The target was a DUF2383 domain-containing protein from Pseudomonadota.

Target sequence: MAADNVKDVISTLNNLIETSKDGEAGFKDCAEDIQRQDLKSLFTSRAQECAKAAAELQAIVVQLGGDPEDSTSMSGDMHRRWVDIKAAVTGKSDEAVLSECERGEDVAKKNYKQALEKDLPPEIRAVVQRQYDGVLRNHDQVKALRDSERAKS

Starting binder sequence: SNHPVFDDTARDIIIDAREFLEEVGVENIPPVLQQQIIDLLRDMYAAPGVSEDNRRMIRSILREFFGL

Structure prediction before any mutation:
């Protein structure tokens, strides 16, 4: 593996670590804000999954000799600020909480898809693919829950 | 380095903020929350990796809704 290729792999993984840290923060916020108790438990579990995904990628970055990312992204922080301002103006419904959660999952979906378009070593690609499959499943679940909540109104 | 996801996220926030301000009306938003919107938009404007298109949209919102 050429030195430039290793740097590109580390950069790709650090972007996904940021994504996973944003996911952890986002699902924690959703768990705090949602009224339905069954969804609080679900989103707490999803936050833990995101933390584990970040840790898994951090270990790979260390193995490659890189400096692993350890924080949320600026974009995720700004998105959460915007969500908080809207909620302060209009209040929070479970449908609104789910809508913002689904929007955050759209970002994760895009980031993982873009990472899989890169030239990744096969073992690393397999890890990223497995995490992407989880992101797709989580996104679809949140969307279905939002649509169900919207139908009740 | 530039991060395409940041600029996409910024665009989504900017579009949503314009729609929100149009639907709610600035006069119906408490001044402290108006200032929080202004602060967020200014932070986004100054952020590394934000495109000129996104900066132009932010300027438009600040001028149109806040007279800035």

All structures and binding effects described here were computed, and none were measured.

The first variant changed the binder's Phe6 to Asp, and predicted affinity rose. In the N-terminal loop, Phe6 had rested against the target's Met74, Ser75 and Met78, whereas Asp only grazed Ser75. However, binder Val5 now settled against both methionines, and binder Ser1 gained a hydrogen bond to target Glu18. Removing the ring may have let the loop sit more comfortably. This became the current lead.

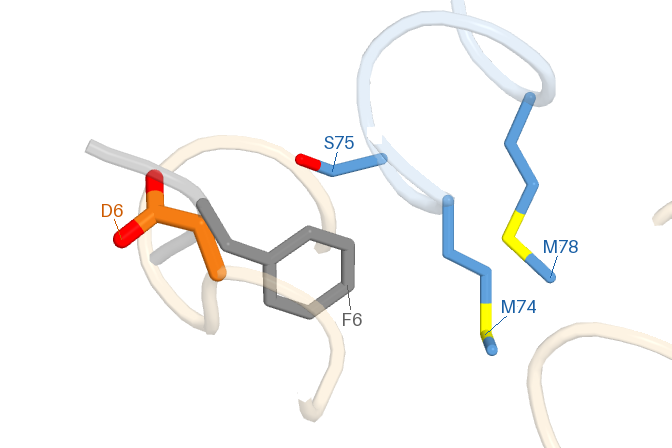
Binder Phe6 to Asp, with the old side chain in gray, the new one in orange, and target Met74, Ser75 and Met78 in blue. These views use one predicted model apiece and draw its polar contacts as dashes; the text goes by what most predictions agree on, which may be fewer bonds.

Thr9 to Ser, in the binder's first helix, left predicted affinity about where it was. Losing the methyl group reduced the packing against target Ser75 to a marginal contact, while binder Asp16 picked up a salt bridge to target Arg103. The mutation was not kept.

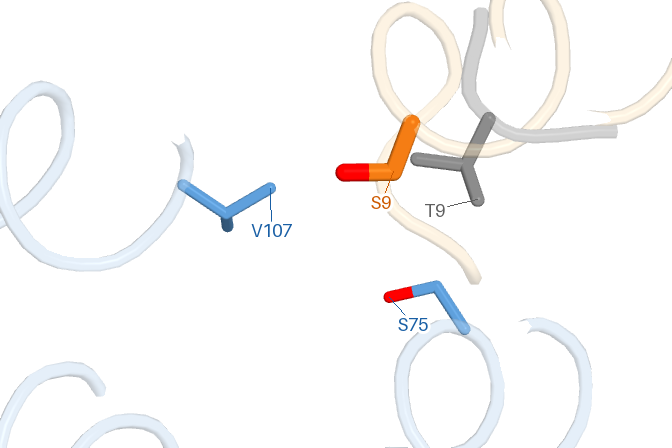
Thr9 to Ser beside target Ser75 and Val107.

Asp8 to Glu, Thr9 to Ile and Leu33 to Ile together made the binder more likely to bind, by the model. Asp8 had lacked a steady partner, but the longer Glu reached target Lys110 to form a salt bridge. Ile9 kept target Ser75 and added a hydrophobic contact with Val107. In the second helix, Ile33 held target Val89 but gave up Ala88. Elsewhere, binder Asp6 gained a backbone hydrogen bond with target Ser75, and binder Ile29 left Val89. The new first-helix contacts offered a plausible explanation, though no mutation was tested alone. All three were carried into the current lead.

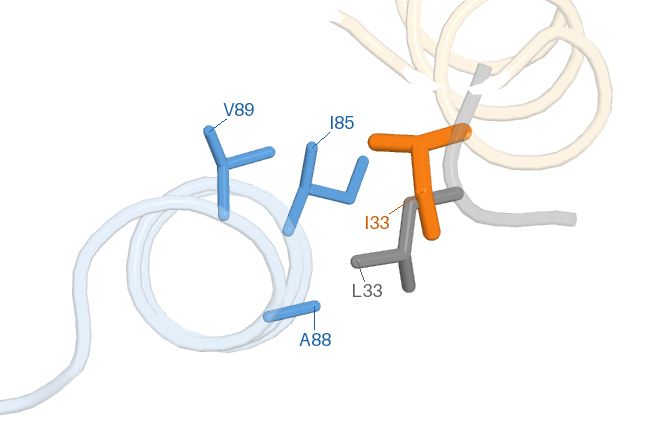
Leu33 to Ile with target Ile85, Ala88 and Val89.

Changing Asp39 to Val in the second helix made no real difference to predicted affinity. Both side chains only brushed target Arg81, so the charge probably contributed little there. Asp39 stayed.

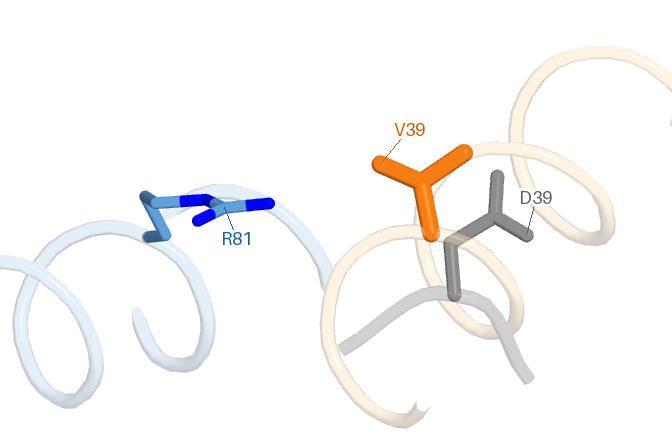
Asp39 to Val next to target Arg81.

With Asn2 to Gln, His3 to Lys and Ile13 to Tyr, predicted affinity fell. Binder position 2 remained at the fringe of target Met74. Lys3 replaced histidine's hydrogen bond and packing at target Glu18 with a salt bridge, and also hydrogen-bonded to Asn15. Ile13 had nestled among the target's Met78, His79 and Trp82, but Tyr engaged only His79, albeit with a hydrogen bond. Binder Ile9 also lost target Ser75. The new polar contacts may not have repaid the lost hydrophobic packing, and the variant was dropped.

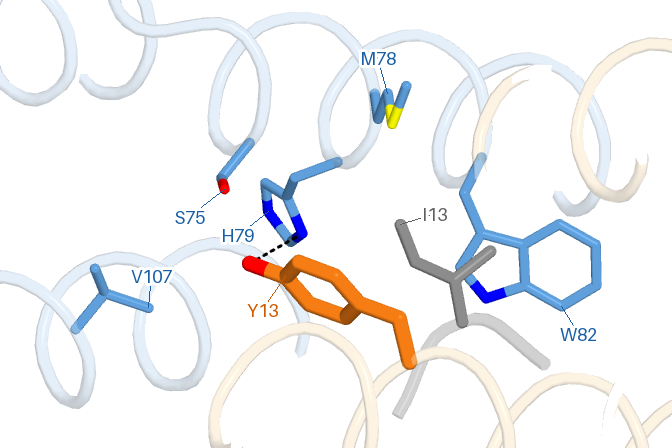
Ile13 to Tyr among target Ser75, Met78, His79, Trp82 and Val107.

Pairing Ala17 to Thr with Ile33 to Met gave a binder about as likely to bind as the current lead, by the model. Thr17 lay against target Trp82, as Ala had. Met33 extended beyond target Val89 to Ile85 and Ala88, and binder Ile29 regained Val89. The extra contact brought no evident benefit, so neither mutation was retained.

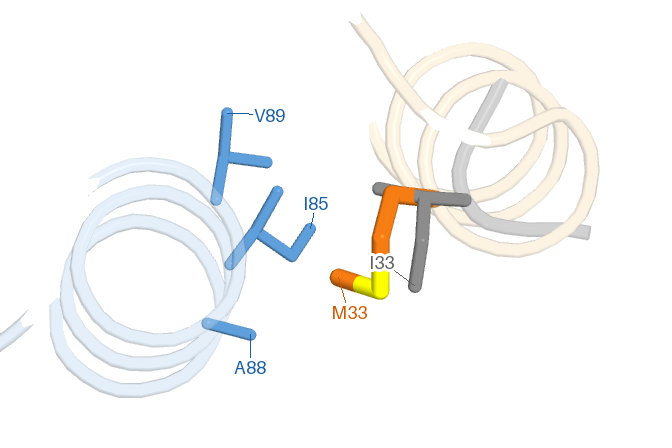
Ile33 to Met near target Ile85, Ala88 and Val89.

The next variant combined His3 to Asp, Asp6 to Leu and Phe20 to Leu, and its predicted affinity dropped. Asp3 lost hold of target Glu18. Leu6 leaned on target Met74 and Ser75, but gave up the backbone hydrogen bond to Ser75 and a salt bridge that Asp6 made with target Lys110 in the current lead. In the first helix, Phe20 had spanned the target's Trp82, Lys86, Val89 and Thr90, while the smaller Leu reached only Trp82 and Val89. Neighboring packing shifted too. Any of the three could have been responsible, and none was kept.

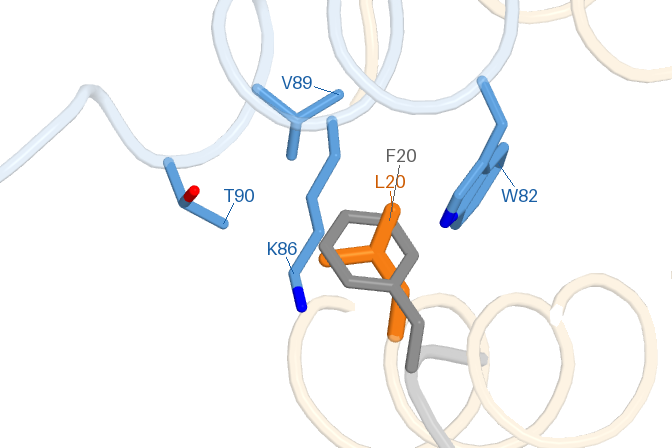
Phe20 to Leu with target Trp82, Lys86, Val89 and Thr90.

His3 to Ser plus Asp6 to Pro left the binder less likely to bind, according to the model. Ser3 still hydrogen-bonded to target Glu18, without histidine's packing. Pro6 merely skimmed target Ser75, and binder Ile37 lost contact with target Trp82. Proline has neither a backbone NH nor a charge, which could explain the loss of Asp6's links to target Ser75 and Lys110, although its effect was not isolated. The current lead stood.

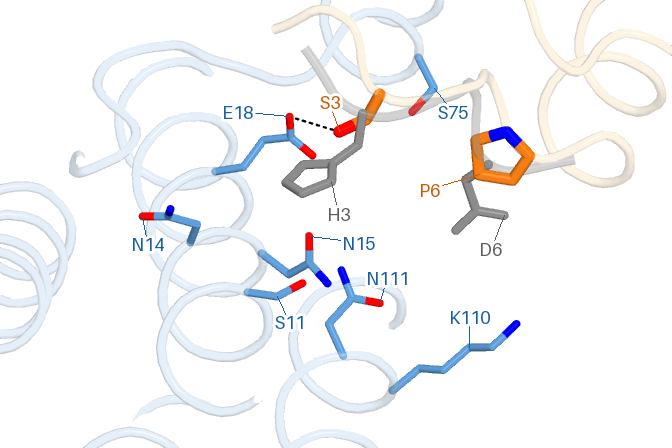
His3 to Ser and Asp6 to Pro, with target residues including Glu18, Ser75 and Lys110.

After Ile37 to Ser in the second helix, predicted affinity held roughly steady. Ile had pressed against target Trp82 and Ile85, which Ser hardly reached. New contacts from binder Ile29 to target Val89 and from binder Ile33 to target Ala88 may have compensated. Ile37 was retained.

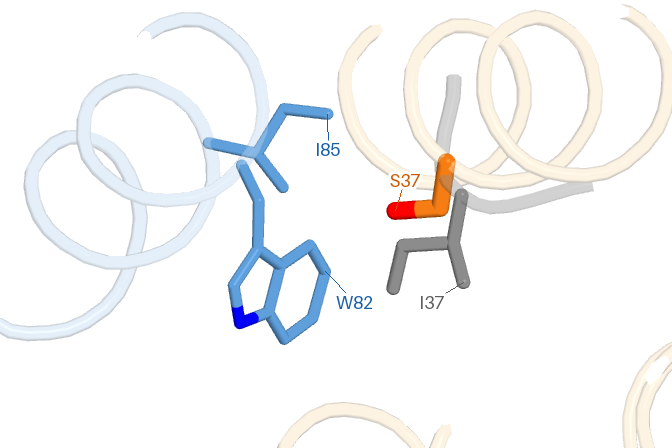
Ile37 to Ser beside target Trp82 and Ile85.

Ala17 to Tyr lowered predicted affinity. This first-helix position still touched target Trp82, but binder Ile13 lost target Met78 and binder Ile37 lost Trp82, despite some gains farther away. Since Thr had been tolerated here in a double mutant, the likely problem was a large ring crowding its neighbors. Ala17 stayed.

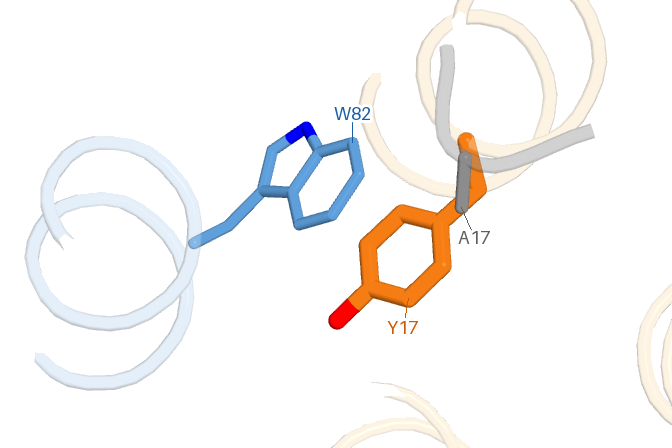
Ala17 to Tyr against target Trp82.

A variant carrying His3 to Tyr, Gln36 to Leu and Ile37 to Trp was less likely to bind, by the model. Tyr3 gave up the hydrogen bond to target Glu18 for a glancing contact with Met74. In the second helix, Leu36 still met target Ile85, and Trp37 still met Trp82 and Ile85, while binder Ile29 replaced Ile33 against target Val89. The lost hydrogen bond or the added bulk could have been at fault. The variant was set aside.

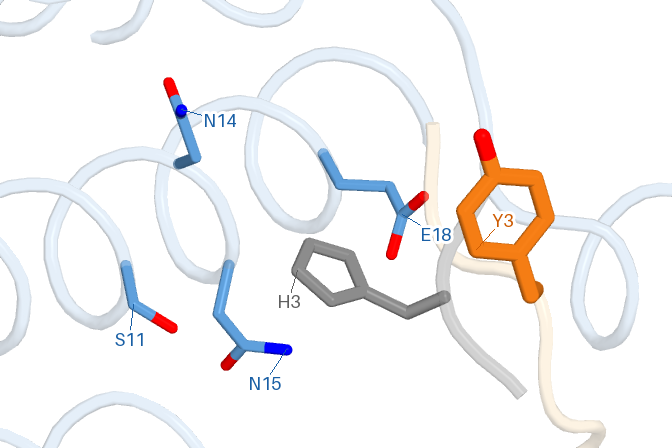
His3 to Tyr with target Ser11, Asn14, Asn15 and Glu18.

When Val5 to Tyr was combined with Met44 to Ile, predicted affinity went down. Val5 had fitted against target Met74 and Met78, whereas Tyr made only faint contact with Met74 and Ser75. Binder position 44, in the second helix, touched target Met78 either way. That suggested the loop mutation as the cause, without proving it. Neither was kept.

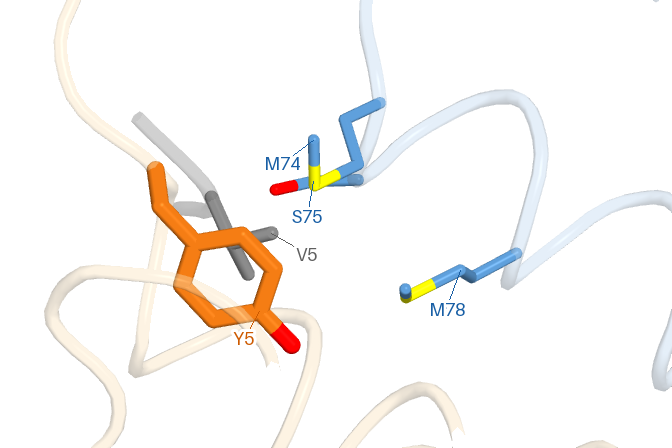
Val5 to Tyr near target Met74, Ser75 and Met78.

Asp7 to Asn, Ala10 to Leu and Met44 to Ile together left predicted affinity essentially unchanged. Binder position 7 had no stable target contact before or after. Leu10 reached target Ser75 and Met78, which Ala had not, and binder Ile9 added target His79. Ile44 again preserved the Met78 contact, consistent with its being tolerated. The current lead did not change.

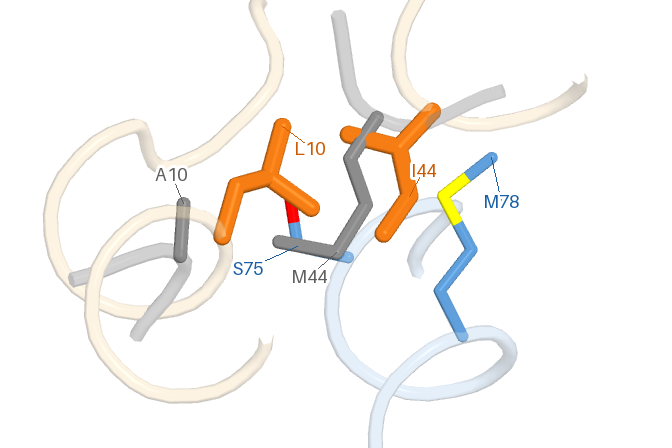
Ala10 to Leu and Met44 to Ile with target Ser75 and Met78.

Mutating Pro48 to Leu, in the loop after the second helix, made binding neither more nor less likely in the model. The contact with target Met74 disappeared, so it was probably a minor one. Pro48 remained.

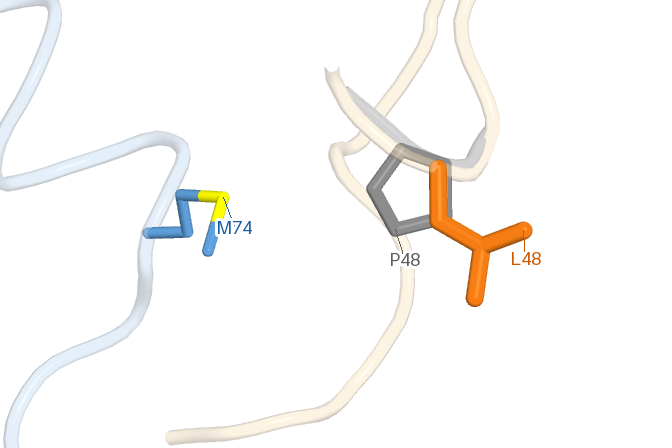
Pro48 to Leu and target Met74.

Next came His3 to Asn with Ala10 to Leu, and predicted affinity rose. The compact, neutral Asn kept the hydrogen bond to target Glu18 without the ring's packing, and Leu10 gave the first helix an added contact with target Ser75. Leu10 had brought no net gain alongside Asn7 and Ile44, so the benefit could have come from Asn3 or depended on the combination. Both mutations entered the current lead.

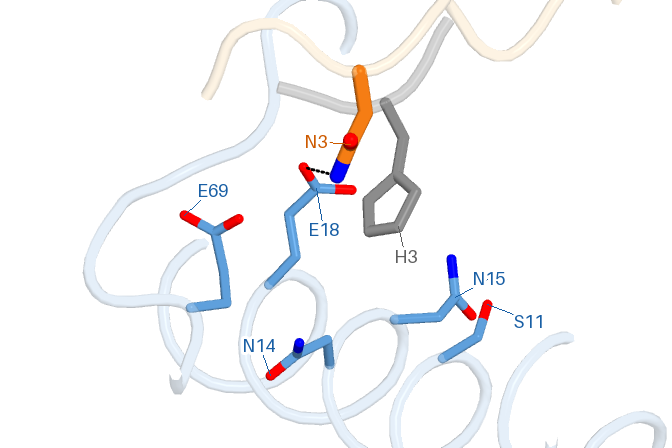
His3 to Asn among target Ser11, Asn14, Asn15, Glu18 and Glu69.

Val5 to Trp with Asp43 to Arg made binding less likely, by the model. Trp5 covered target Met78 as well as Met74, but the loop's contacts rearranged. Binder Pro4 gained backbone hydrogen bonds with target Met74 and Ser75, while binder Ser1 lost its bonds to target Glu18, Ser71 and Thr72. In the second helix, Arg43 lay against target Met78 and forfeited Asp's salt bridge to Arg81. Either the loop change or the charge reversal could have explained the result, and both mutations were discarded.

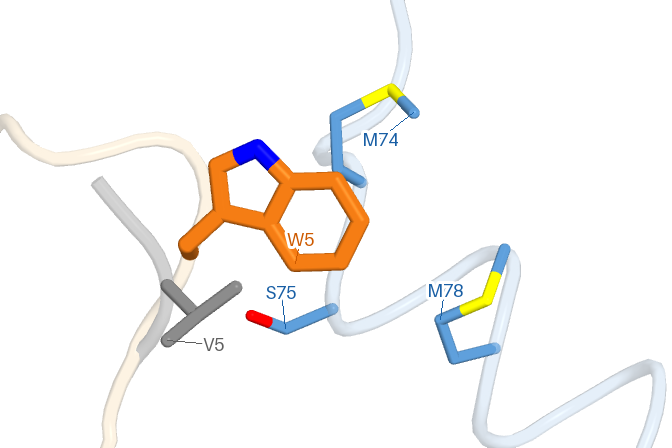
Val5 to Trp beside target Met74, Ser75 and Met78.

Asp16 to Val, in the first helix, had no appreciable effect on predicted affinity. A hydrogen bond to target Trp82 and a salt bridge to Lys86 gave way to nonpolar contact with Trp82, apparently an even trade. The current lead kept Asp16.

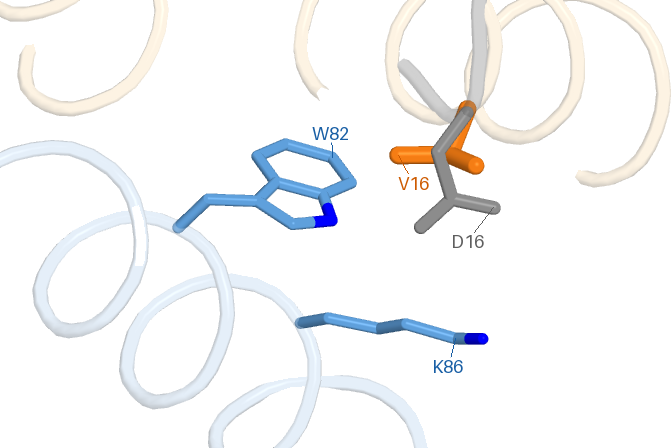
Asp16 to Val with target Trp82 and Lys86.

With Asp16 to Thr, Val24 to Asn and Gln36 to Met, predicted affinity stayed about level. Thr16 lost Asp's polar interactions and scarcely reached target Trp82. Asn24 remained peripheral, near target Val89 and now Thr90, and Met36 rested on target Ile85 as Gln had. Binder Phe20 also lost target Thr90. The contacts did not explain why these losses cost so little. The variant was not adopted.

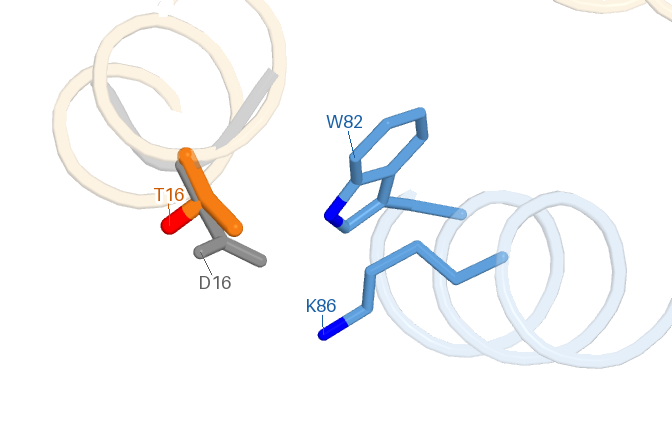
Asp16 to Thr near target Trp82 and Lys86.

Changing Asn3 to Asp caused predicted affinity to fall. The two side chains are nearly the same size, but Asn's amide can donate a hydrogen bond to target Glu18, whereas Asp placed a negative charge beside that carboxylate. Repulsion and the lost bond were the likely causes, in keeping with the earlier variant in which Asp3 lost contact with Glu18. Asn3 stayed.

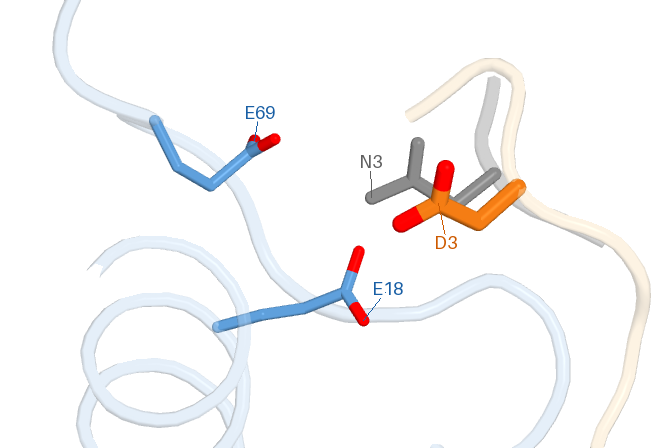
Asn3 to Asp beside target Glu18 and Glu69.

The best design overall carried His3 to Asn, Phe6 to Asp, Asp8 to Glu, Thr9 to Ile, Ala10 to Leu and Leu33 to Ile. By the model, it was far more likely to bind than the starting binder, and its interface was predicted with confidence.

Final binder sequence: SNNPVDDEILRDIIIDAREFLEEVGVENIPPVIQQQIIDLLRDMYAAPGVSEDNRRMIRSILREFFGL

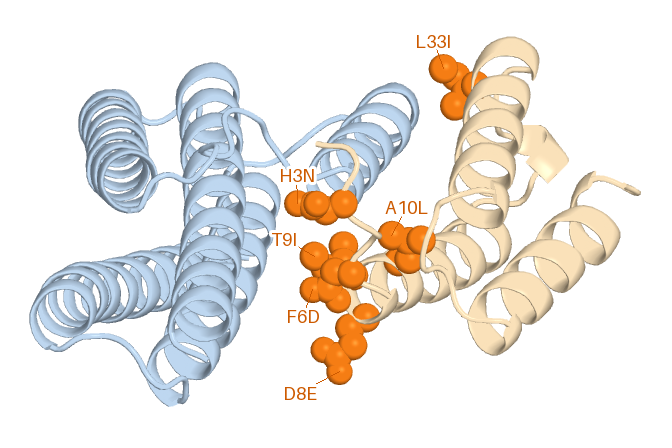
The whole final complex, with the target in pale blue, the binder in pale orange, and side chains that differ from the start as orange spheres.

The predictions favored a hydrophobic binder face along the target's helical surface from Met74 to Thr90. Ile13, Phe20 and Leu40 gathered around target Trp82, with a small residue at binder position 17 leaving them room. Val5, Ile9, Leu10, Ile33 and Met44 extended that face, although Leu40 was never varied and many of the others changed only in combination. At the binder's N-terminal end, the favored pattern was largely polar: a neutral hydrogen-bond donor such as Asn3 for target Glu18, Ser1 held against the target's Ser71 and Thr72, and acidic residues at positions 6 and 8 for target Lys110. Binder Asp43 supplied a matching charge for target Arg81.

Binder positions 16, 37, 39 and 48 each tolerated a single substitution without predicted gain, so neither adding nor losing a contact reliably signaled the outcome. The clearest things the predictions disfavored were an acid at position 3, Phe in place of Asp at position 6, and a large ring at position 17. With less certainty, because other mutations came along, they also argued against aromatics at positions 5 and 13, Leu or Pro at position 6, a smaller side chain at position 20, and a positive charge at position 43.